User: What surface does this antibody Fv cover on its target, the putative GIY-YIG domain-containing protein 242L of Invertebrate iridescent virus 6?

Target: MEEKNGWNIYMVTMKNGNIYTGISNNVLKRFDTHCNGKGAKCLRGKGPLKLSWFSKANYSHGEAASLEYTIKKQTKKVKLQIIKLNVLDVKTFLNGKMK

Starting Fv: VH: EVQLVESGGGLVQPGGSLRLSCAASGFTFSDYIMNWVRQAPGKGLEWVGEIFKLELLYTTHYAESVKGRFTISRDDSKNSLYLQMNSLKTEDTAVYYCARLDYDYLSDGSTAYFFDPWGQGTTVTVSS VL: DIVMTQTPLSLSVTPGQPASISCKSSQSLVNEDEEIFLNWVLQKPGQSPQRLIYEVSILSSGVPDRFSGSGSGTDFTLKISRVEAEDVGVYYCMQLLELSTFGQGTKLEIK

The two are predicted to dock like this:
Amino acid sequence: MEEKNGWNIYMVTMKNGNIYTGISNNVLKRFDTHCNGKGAKCLRGKGPLKLSWFSKANYSHGEAASLEYTIKKQTKKVKLQIIKLNVLDVKTFLNGKMK
Amino acid sequence: EVQLVESGGGLVQPGGSLRLSCAASGFTFSDYIMNWVRQAPGKGLEWVGEIFKLELLYTTHYAESVKGRFTISRDDSKNSLYLQMNSLKTEDTAVYYCARLDYDYLSDGSTAYFFDPWGQGTTVTVSS
Amino acid sequence: DIVMTQTPLSLSVTPGQPASISCKSSQSLVNEDEEIFLNWVLQKPGQSPQRLIYEVSILSSGVPDRFSGSGSGTDFTLKISRVEAEDVGVYYCMQLLELSTFGQGTKLEIK
Repeated sequence: MEEKNGWNIYMVTMKNGNIYTGISNNVLKRFDTHCNGKGAKCLRGKGPLKLSWFSKANYSHGEAASLEYTIKKQTKKVKLQIIKLNVLDVKTFLNGKMK
Repeated sequence: EVQLVESGGGLVQPGGSLRLSCAASGFTFSDYIMNWVRQAPGKGLEWVGEIFKLELLYTTHYAESVKGRFTISRDDSKNSLYLQMNSLKTEDTAVYYCARLDYDYLSDGSTAYFFDPWGQGTTVTVSS
Repeated sequence: DIVMTQTPLSLSVTPGQPASISCKSSQSLVNEDEEIFLNWVLQKPGQSPQRLIYEVSILSSGVPDRFSGSGSGTDFTLKISRVEAEDVGVYYCMQLLELSTFGQGTKLEIK
């Protein structure tokens, strides 16, 4: 595994207020790619984009992918809570929600 | 090679119990959400339930048709997924598959999810 | 639960002819990320299910380009431009937006 190139989870807010969740081992570069129209198809034409949050905690690629899956099933309200509270580690936050 | 192998199927009477196992190999089992899917004879696929990873407290979710009767568990040290089936009914007769929730990190930076691999299935027959 | 409805339930096709399978969900499969959680699964005769198409239109590795997927919201389509004998089996749409559910399946046969 490429553990030293830790993966982060991030959120991009679209012009319409909807929130895209993604993972990357270089969030700032990935966000720039989204802004240039070369990233995720669902974000194209949805600008201006804002990088509203990314995790301070690092994850393995598999861990990040599983957490991304779980977060994408959450409501916009939950995603806004992650942004507002500047959640450091989504594992801890999600475990509180799943109890 | 990534592989899932189910076992533990058999003939059981209504009201009985049975425990299925799914042995995983070729991947880091503890990194993945796992699923059970069943297929009644001559019928389509029906999702049974899922189990999350340790980091999410092994949270489970179930189809309404089995909720309260079936319990999914996993033992990451043994690379094994389990399905405990209680209070079995004739409509539970099916081939039971385990499936891994896998992902693909696409060139555009998005992540797609799908079931891969599936096991070969194990047959449960509930008959008086 | 999100109900997935496929039409037709059975399809008999002369080799080389096109085939089209419709899948309709009881509610939009577009999540709040504006992504669409719709996959297609194929079960060939006597085999376990296998992935075919994910995220509406992305072909799994090894799937010939005569297969395509399209759609949005609640209406999705799988097409085979020229059916071949190896394409026989049962095709299922499935959603991963909520607790997973499958369509009833569409059995493809060679006439």

Advisor: VH lies along the target helix from His61 to Lys73, with CDR-H3 reaching toward Trp7, Ile23 and Ala40. VL covers the target's Tyr20 and Thr21 and a cluster of lysines, including Lys72 and Lys79. Numbering is sequential along each chain; binder residues are marked VH or VL, and the rest are the target's. All structures here are modeled, so every effect on binding is a prediction rather than a measurement.

User: How do VH Tyr105 to Trp, VH Gly109 to Glu and VL Glu98 to Asp look for binding?

Advisor: Poor; predicted binding deteriorates. In the parent sequence, meaning the best so far, VH Tyr105 rests against Trp7, Ile23 and His61, VH Gly109 skims the target, and the VL Glu98 backbone hydrogen-bonds to Lys73. Added bulk may crowd CDR-H3, but the design has no reliable pose to check.

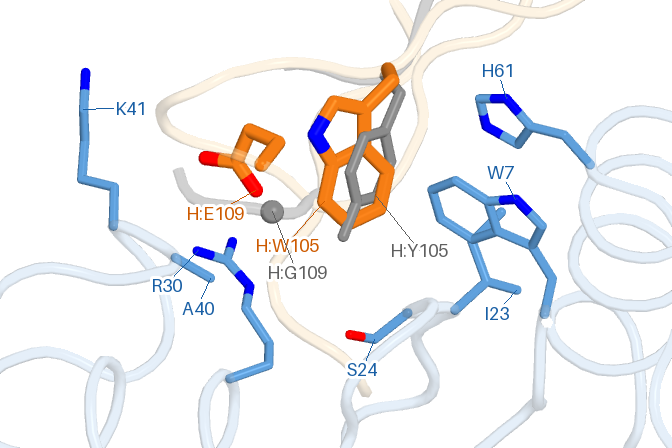
VH Tyr105 to Trp and VH Gly109 to Glu near Trp7, Ile23 and His61, with old side chains gray, new ones orange and target residues blue. In every panel, a dashed line is a polar contact in that particular model; the description keeps to bonds found in a majority of the models.

User: Tell me what VH Thr111 to Lys does to affinity for the target.

Advisor: It lowers predicted affinity. The threonine hydrogen-bonds to Glu68, and with lysine the Fv cannot be placed confidently. Despite its complementary charge, lysine is probably too long here.

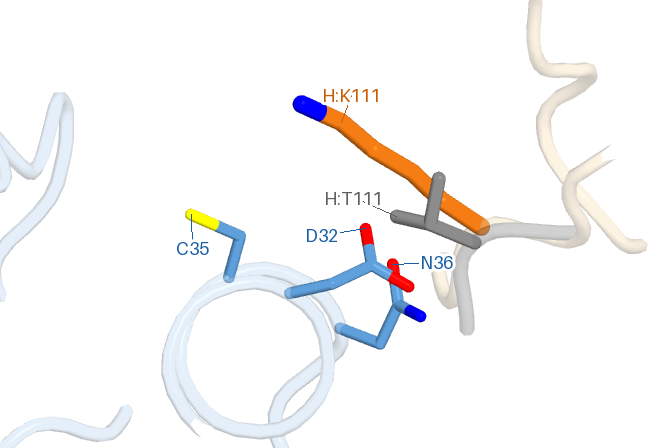
VH Thr111 to Lys near Asp32, Cys35 and Asn36, with the old binder laid onto the new pose.

User: Would ordering VH Tyr103 to Phe, VH Tyr105 to Arg and VL Glu35 to Leu give me a better binder than I have now?

Advisor: No, a worse binder is predicted, with an uncertain pose. The tyrosines originally hydrogen-bond to the backbones of Gly62 and Ile23, and the glutamate forms a salt bridge with Lys72. This design cannot separate their contributions.

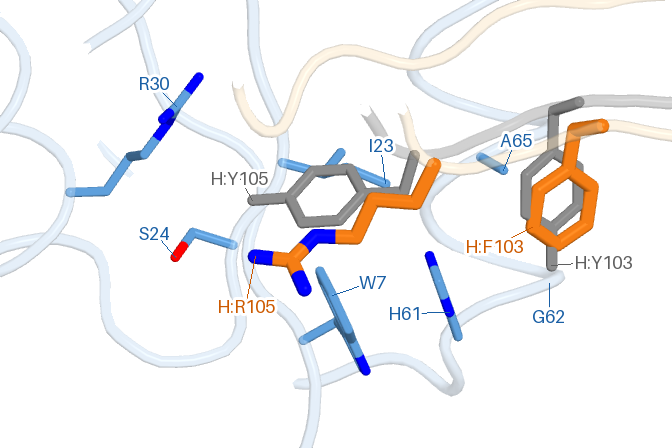
VH Tyr103 to Phe and VH Tyr105 to Arg near Ile23, His61 and Gly62.

User: How do VH Tyr105 to Phe, VH Tyr113 to Gly and VL Asp33 to Thr look?

Advisor: Poor; modeled binding weakens, and no dependable pose emerges. VH Tyr113 lies against Ala65 and Tyr69 and hydrogen-bonds to Glu68, which glycine has no side chain to reproduce. The other replacements could also matter, removing a hydroxyl near Ile23 and a charge paired with Lys72 and Lys79.

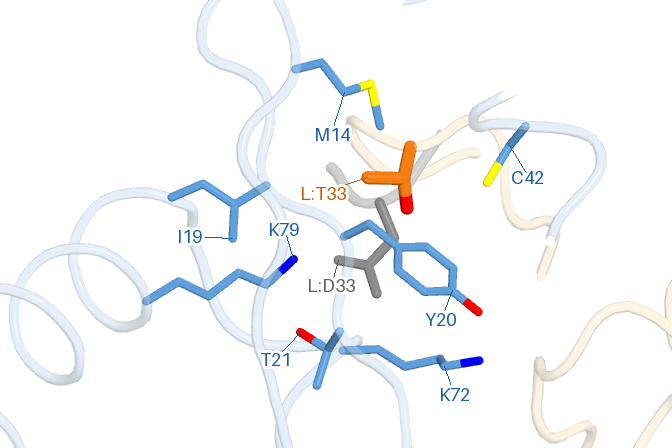
VL Asp33 to Thr near Tyr20, Thr21, Lys72 and Lys79.

User: Tell me what VH Thr111 to Asn, VL Glu32 to Gly and VL Glu34 to Gly do to affinity.

Advisor: They lower it in the prediction. The original residues contact Glu68, Lys76 and Lys46, respectively. The new pose is unresolved, so a disturbed Glu68 bond and an overly flexible CDR-L1 are only possibilities.

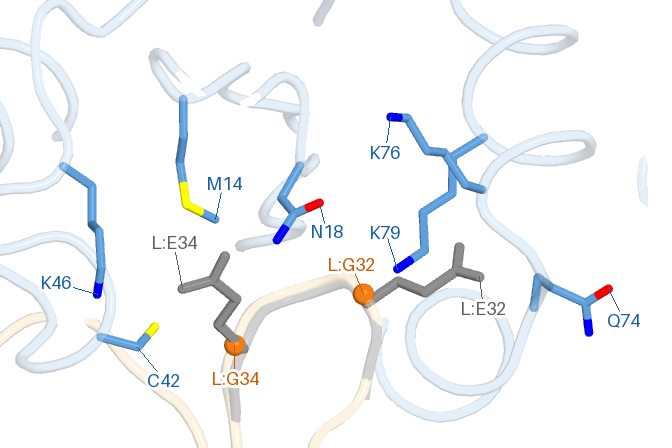
VL Glu32 to Gly and VL Glu34 to Gly near Asn18, Lys46 and Lys76.

User: Would ordering VL Glu35 to Leu alone give me a better binder?

Advisor: No, an equivalent one is expected, so the parent sequence stays. Leucine gives up the salt bridge but still leans on Lys72. That charge seems dispensable, which points to the VH replacements in the earlier design containing this leucine.

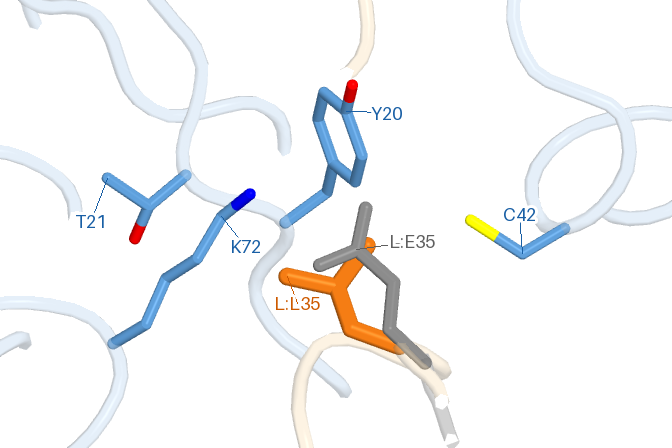
VL Glu35 to Leu near Tyr20 and Lys72.

User: How do VH Leu56 to Ser, VL Glu34 to Gly and VL Ser60 to Ala look for binding?

Advisor: Very promising: predicted binding improves greatly, and this becomes the parent sequence. VH Ser56 keeps the contact with Met98 but leaves Leu67 and Leu94. VL Gly34 gives up bonds to Asn16, Asn18 and Lys46, while VL position 60 has no lasting contact either way. These losses do not explain the gain, and no replacement can be credited alone.

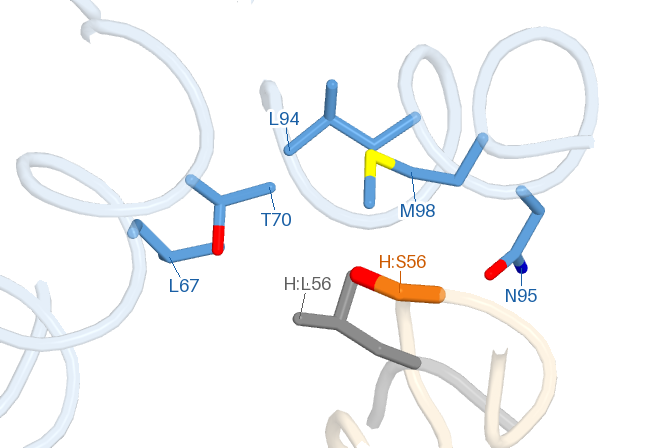
VH Leu56 to Ser near Leu67, Leu94 and Met98.

User: Tell me what VL Asp33 to Asn does to affinity.

Advisor: It raises computed affinity and is carried forward. Asparagine still sits against Tyr20 and hydrogen-bonds to the Thr21 backbone, though the salt bridges to Lys72 and Lys79 disappear. A neutral amide may be cheaper to bury against this strand than a carboxylate.

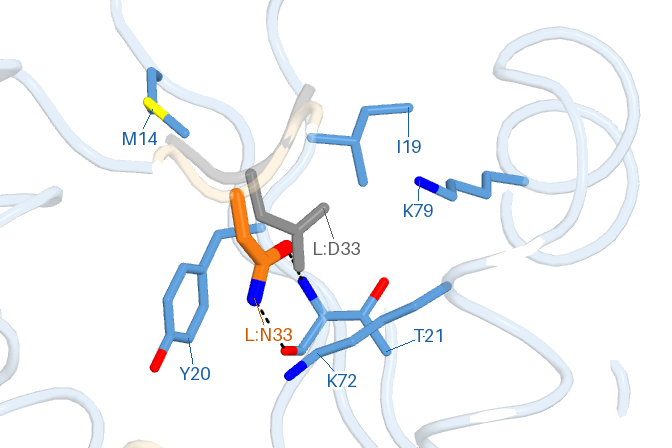
VL Asp33 to Asn near Tyr20, Thr21 and Lys72.

User: Would VH Phe52 to His, VH Ser107 to Tyr and VH Tyr113 to Leu give me a better binder?

Advisor: No, a far worse one is predicted, without a trustworthy pose. VH Phe52 and VH Tyr113 normally both touch Tyr69, while VH Ser107 grazes Arg30. Leucine cannot make tyrosine's side-chain hydrogen bonds to the helix, one plausible cause among several.

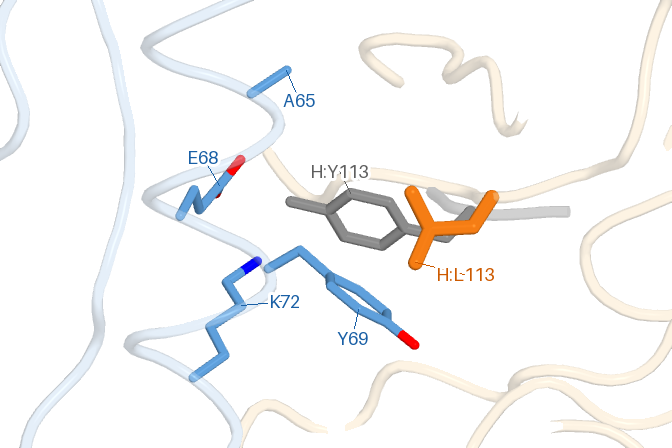
VH Tyr113 to Leu near Ala65, Glu68 and Tyr69.

User: How does VL Asn33 to Tyr look for binding?

Advisor: Very poor; modeled binding deteriorates sharply, and the pose becomes uncertain. The large ring probably cannot fit where asparagine nestles against Tyr20 and bonds to the Thr21 backbone.

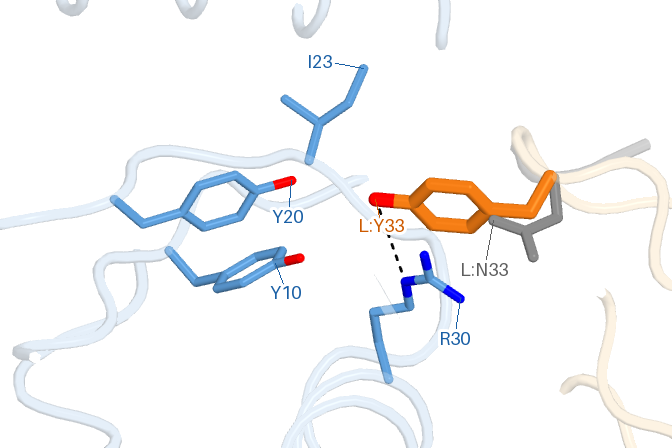
VL Asn33 to Tyr near Tyr10, Tyr20 and Ile23, with the old binder laid onto the new pose.

User: Tell me what VH Phe52 to Tyr does to affinity.

Advisor: It leaves predicted affinity about unchanged and is not kept. Either ring rests on Tyr69 and Thr70, and the added hydroxyl finds no hydrogen-bond partner on the target.

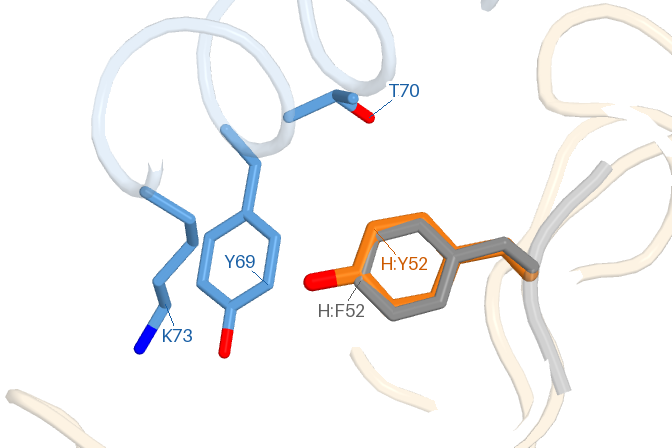
VH Phe52 to Tyr near Tyr69, Thr70 and Lys73.

User: Would ordering VH Tyr103 to Ser give me a better binder?

Advisor: No, a worse binder is expected. Tyrosine covers His61, Gly62 and Ala65 and bonds to the Gly62 backbone, whereas serine only brushes Ala65. VH Asp31 and VH Tyr113 also lose hydrogen bonds to this helix, suggesting that the ring helps seat its neighbors.

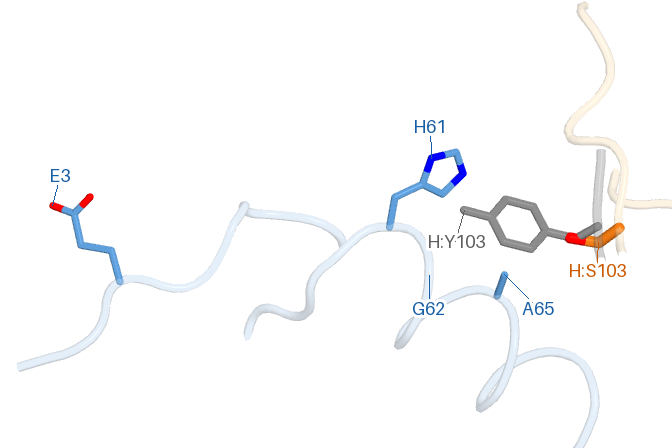
VH Tyr103 to Ser near His61, Gly62 and Ala65.

User: How do VH Thr28 to Tyr, VH Lys53 to Tyr and VL Glu32 to Leu look?

Advisor: Promising: computed binding improves, and all three enter the parent sequence. VH Tyr28 gains a contact with Glu2, while VH Tyr53 lets go of Glu63 and Ser66, and VL Leu32 loses a salt bridge to Lys79. VH Phe52 also shifts from Tyr69 and Thr70 to Ser66 and Leu67. The new packing may help, but no replacement is isolated.

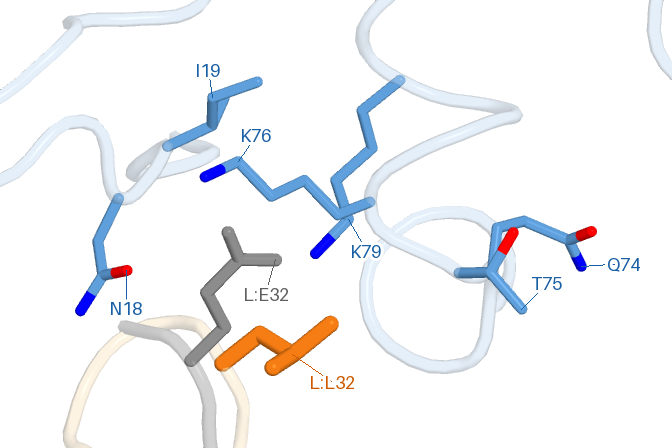
VL Glu32 to Leu near Ile19, Lys76 and Lys79.

User: Tell me what VH Tyr28 to His, VH Ile33 to Val and VL Glu98 to Trp do to affinity.

Advisor: They leave it about level in the model, so none is kept. The smaller VH residues withdraw from Glu2, Ser66 and Tyr69, while VL Trp98 settles against Lys73. Losses and gains may cancel.

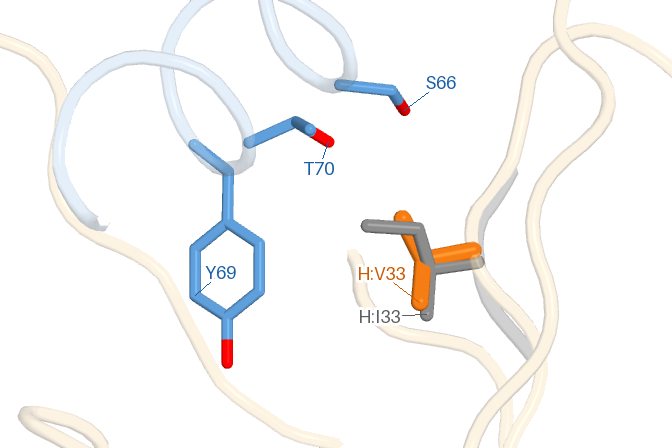
VH Ile33 to Val near Ser66, Tyr69 and Thr70.

User: Would VH Ser56 to Thr, VH Tyr105 to Trp and VH Tyr113 to Trp give me a better binder?

Advisor: No, the prediction is a much worse binder, with no settled pose. VH Ser56 hardly reaches the target, but both tyrosines combine packing with hydrogen bonds to its backbone. Tryptophan is larger and places its donor differently, so it may misfit either site.

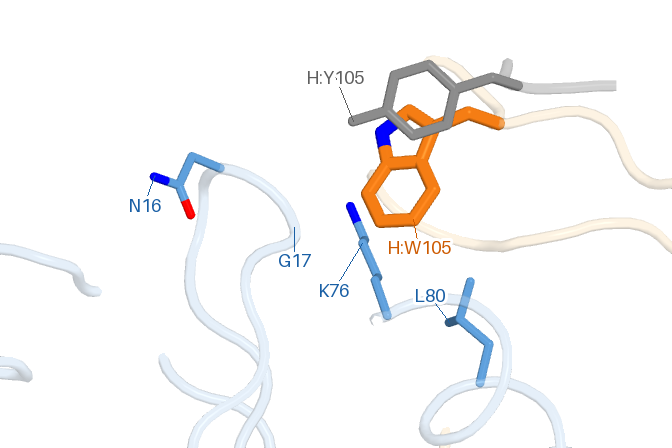
VH Tyr105 to Trp near Asn16, Gly17 and Lys76, with the old binder laid onto the new pose.

User: How do VH Tyr28 to Asn, VH Asp31 to Thr and VH Tyr113 to Leu look?

Advisor: Very poor; predicted binding falls steeply, and the placement is unreliable. The replacements disturb VH Tyr28 against Glu2, VH Asp31 bonded to Ser60, and VH Tyr113 bonded to Glu68. The last is a recurring suspect, though again not changed alone.

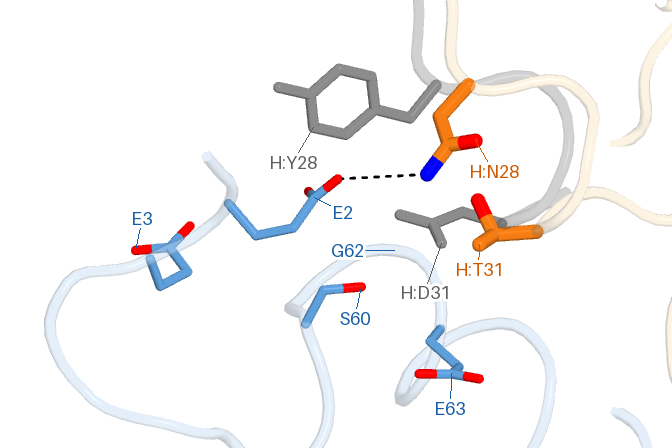
VH Asp31 to Thr and VH Tyr28 to Asn near Glu2, Ser60 and Glu63.

User: Tell me what VH Glu55 to Ser, VH Tyr105 to Glu and VL Leu32 to Asp do to affinity.

Advisor: Computed affinity stays about the same, and the parent sequence stands. VH Ser55 sheds a like-charge encounter with Asp89 and bonds to Asn95, while the VL Asp32 backbone bonds to Asn18. VH Glu105 trades the ring's packing for a salt bridge with Arg30, which may partly compensate.

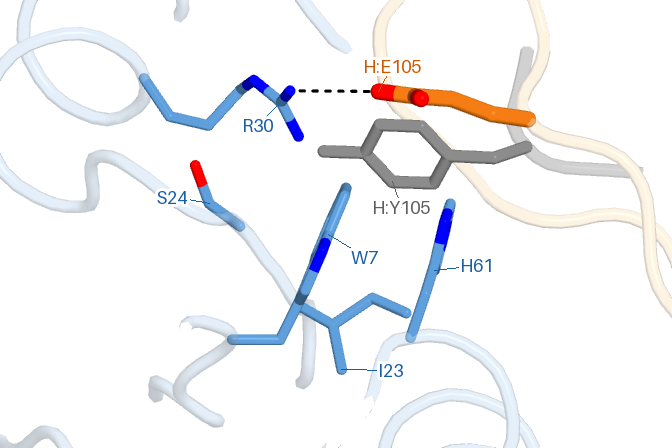
VH Tyr105 to Glu near Trp7, Ile23 and Arg30.

User: Would ordering VL Asn31 to Trp, VL Leu32 to Phe and VL Leu96 to Gln give me a better binder?

Advisor: No, a far worse one is expected. The new rings only skim the target, like their predecessors, and VL Gln96 keeps the backbone bond to Lys73. Farther away, VH Phe52 leaves Ser66 and Leu67. The Fv may be shifting, since the local contacts explain little.

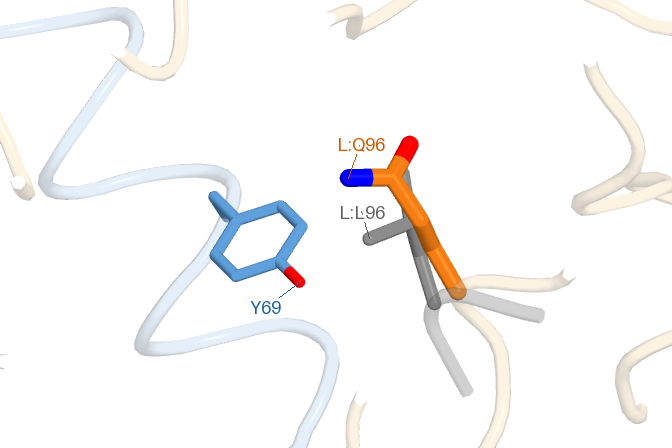
VL Leu96 to Gln near Tyr69.

User: How do VH Tyr28 to Thr, VH Glu55 to Gly and VH Tyr105 to Glu look?

Advisor: Unremarkable, with predicted binding about unchanged, so none is kept. Packing against Glu2 and Lys91 fades, as does the likely repulsion from Asp89. VH Glu105 merely grazes Trp7 and His61 without bridging to Arg30, so neither that bridge nor the ring appears essential in this combination.

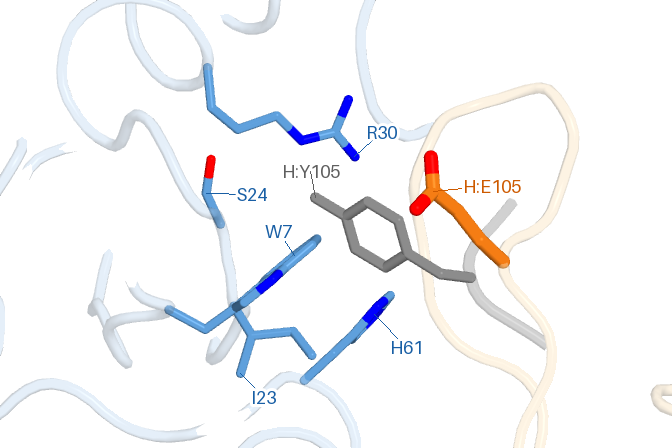
VH Tyr105 to Glu near Trp7, Arg30 and His61.

User: Which design comes out best overall?

Advisor: The one combining VH Thr28 to Tyr, VH Lys53 to Tyr, VH Leu56 to Ser, VL Glu32 to Leu, VL Asp33 to Asn, VL Glu34 to Gly and VL Ser60 to Ala. It is predicted to bind far better than the start, with a confidently modeled interface.

Its sequence: VH: EVQLVESGGGLVQPGGSLRLSCAASGFYFSDYIMNWVRQAPGKGLEWVGEIFYLESLYTTHYAESVKGRFTISRDDSKNSLYLQMNSLKTEDTAVYYCARLDYDYLSDGSTAYFFDPWGQGTTVTVSS VL: DIVMTQTPLSLSVTPGQPASISCKSSQSLVNLNGEIFLNWVLQKPGQSPQRLIYEVSILASGVPDRFSGSGSGTDFTLKISRVEAEDVGVYYCMQLLELSTFGQGTKLEIK

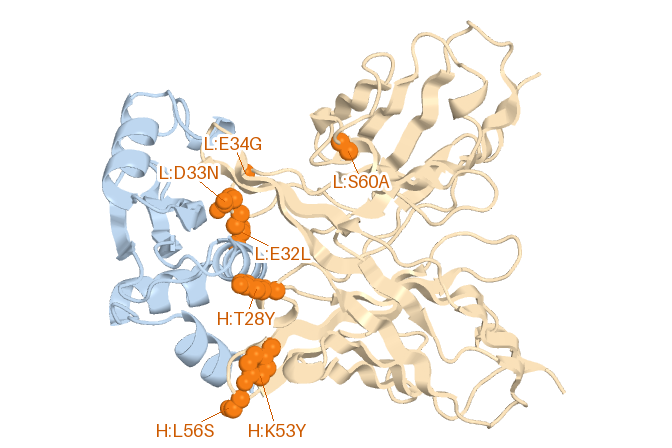
The whole final complex, target pale blue and binder pale orange, with side chains that differ from the start as orange spheres.

User: What does this target want from a binder?

Advisor: The predictions favor a CDR-H3 fitted closely to the target helix: tyrosine at VH 103 over His61 to Ala65, and compact, polar threonine at VH 111 beside Glu68. They also favor tyrosine at VH 113, although that evidence comes only from combined replacements. At VL 33, they prefer a small neutral amide bonded to the Thr21 backbone.

Salt bridges to the target's lysines appear less important, and VL 35 accepts leucine. VH 52 takes phenylalanine or tyrosine, and VH 105 tolerates glutamate alongside other changes. Small residues at VH 56 and VL 34 accompany the large predicted gain, without individual proof.

The predictions argue against shrinking VH 103 to serine, lysine at VH 111 and a bulky ring at VL 33. More tentatively, they discourage replacing VH Tyr113, putting tryptophan at VH 105, or pairing aromatics at VL 31 and VL 32.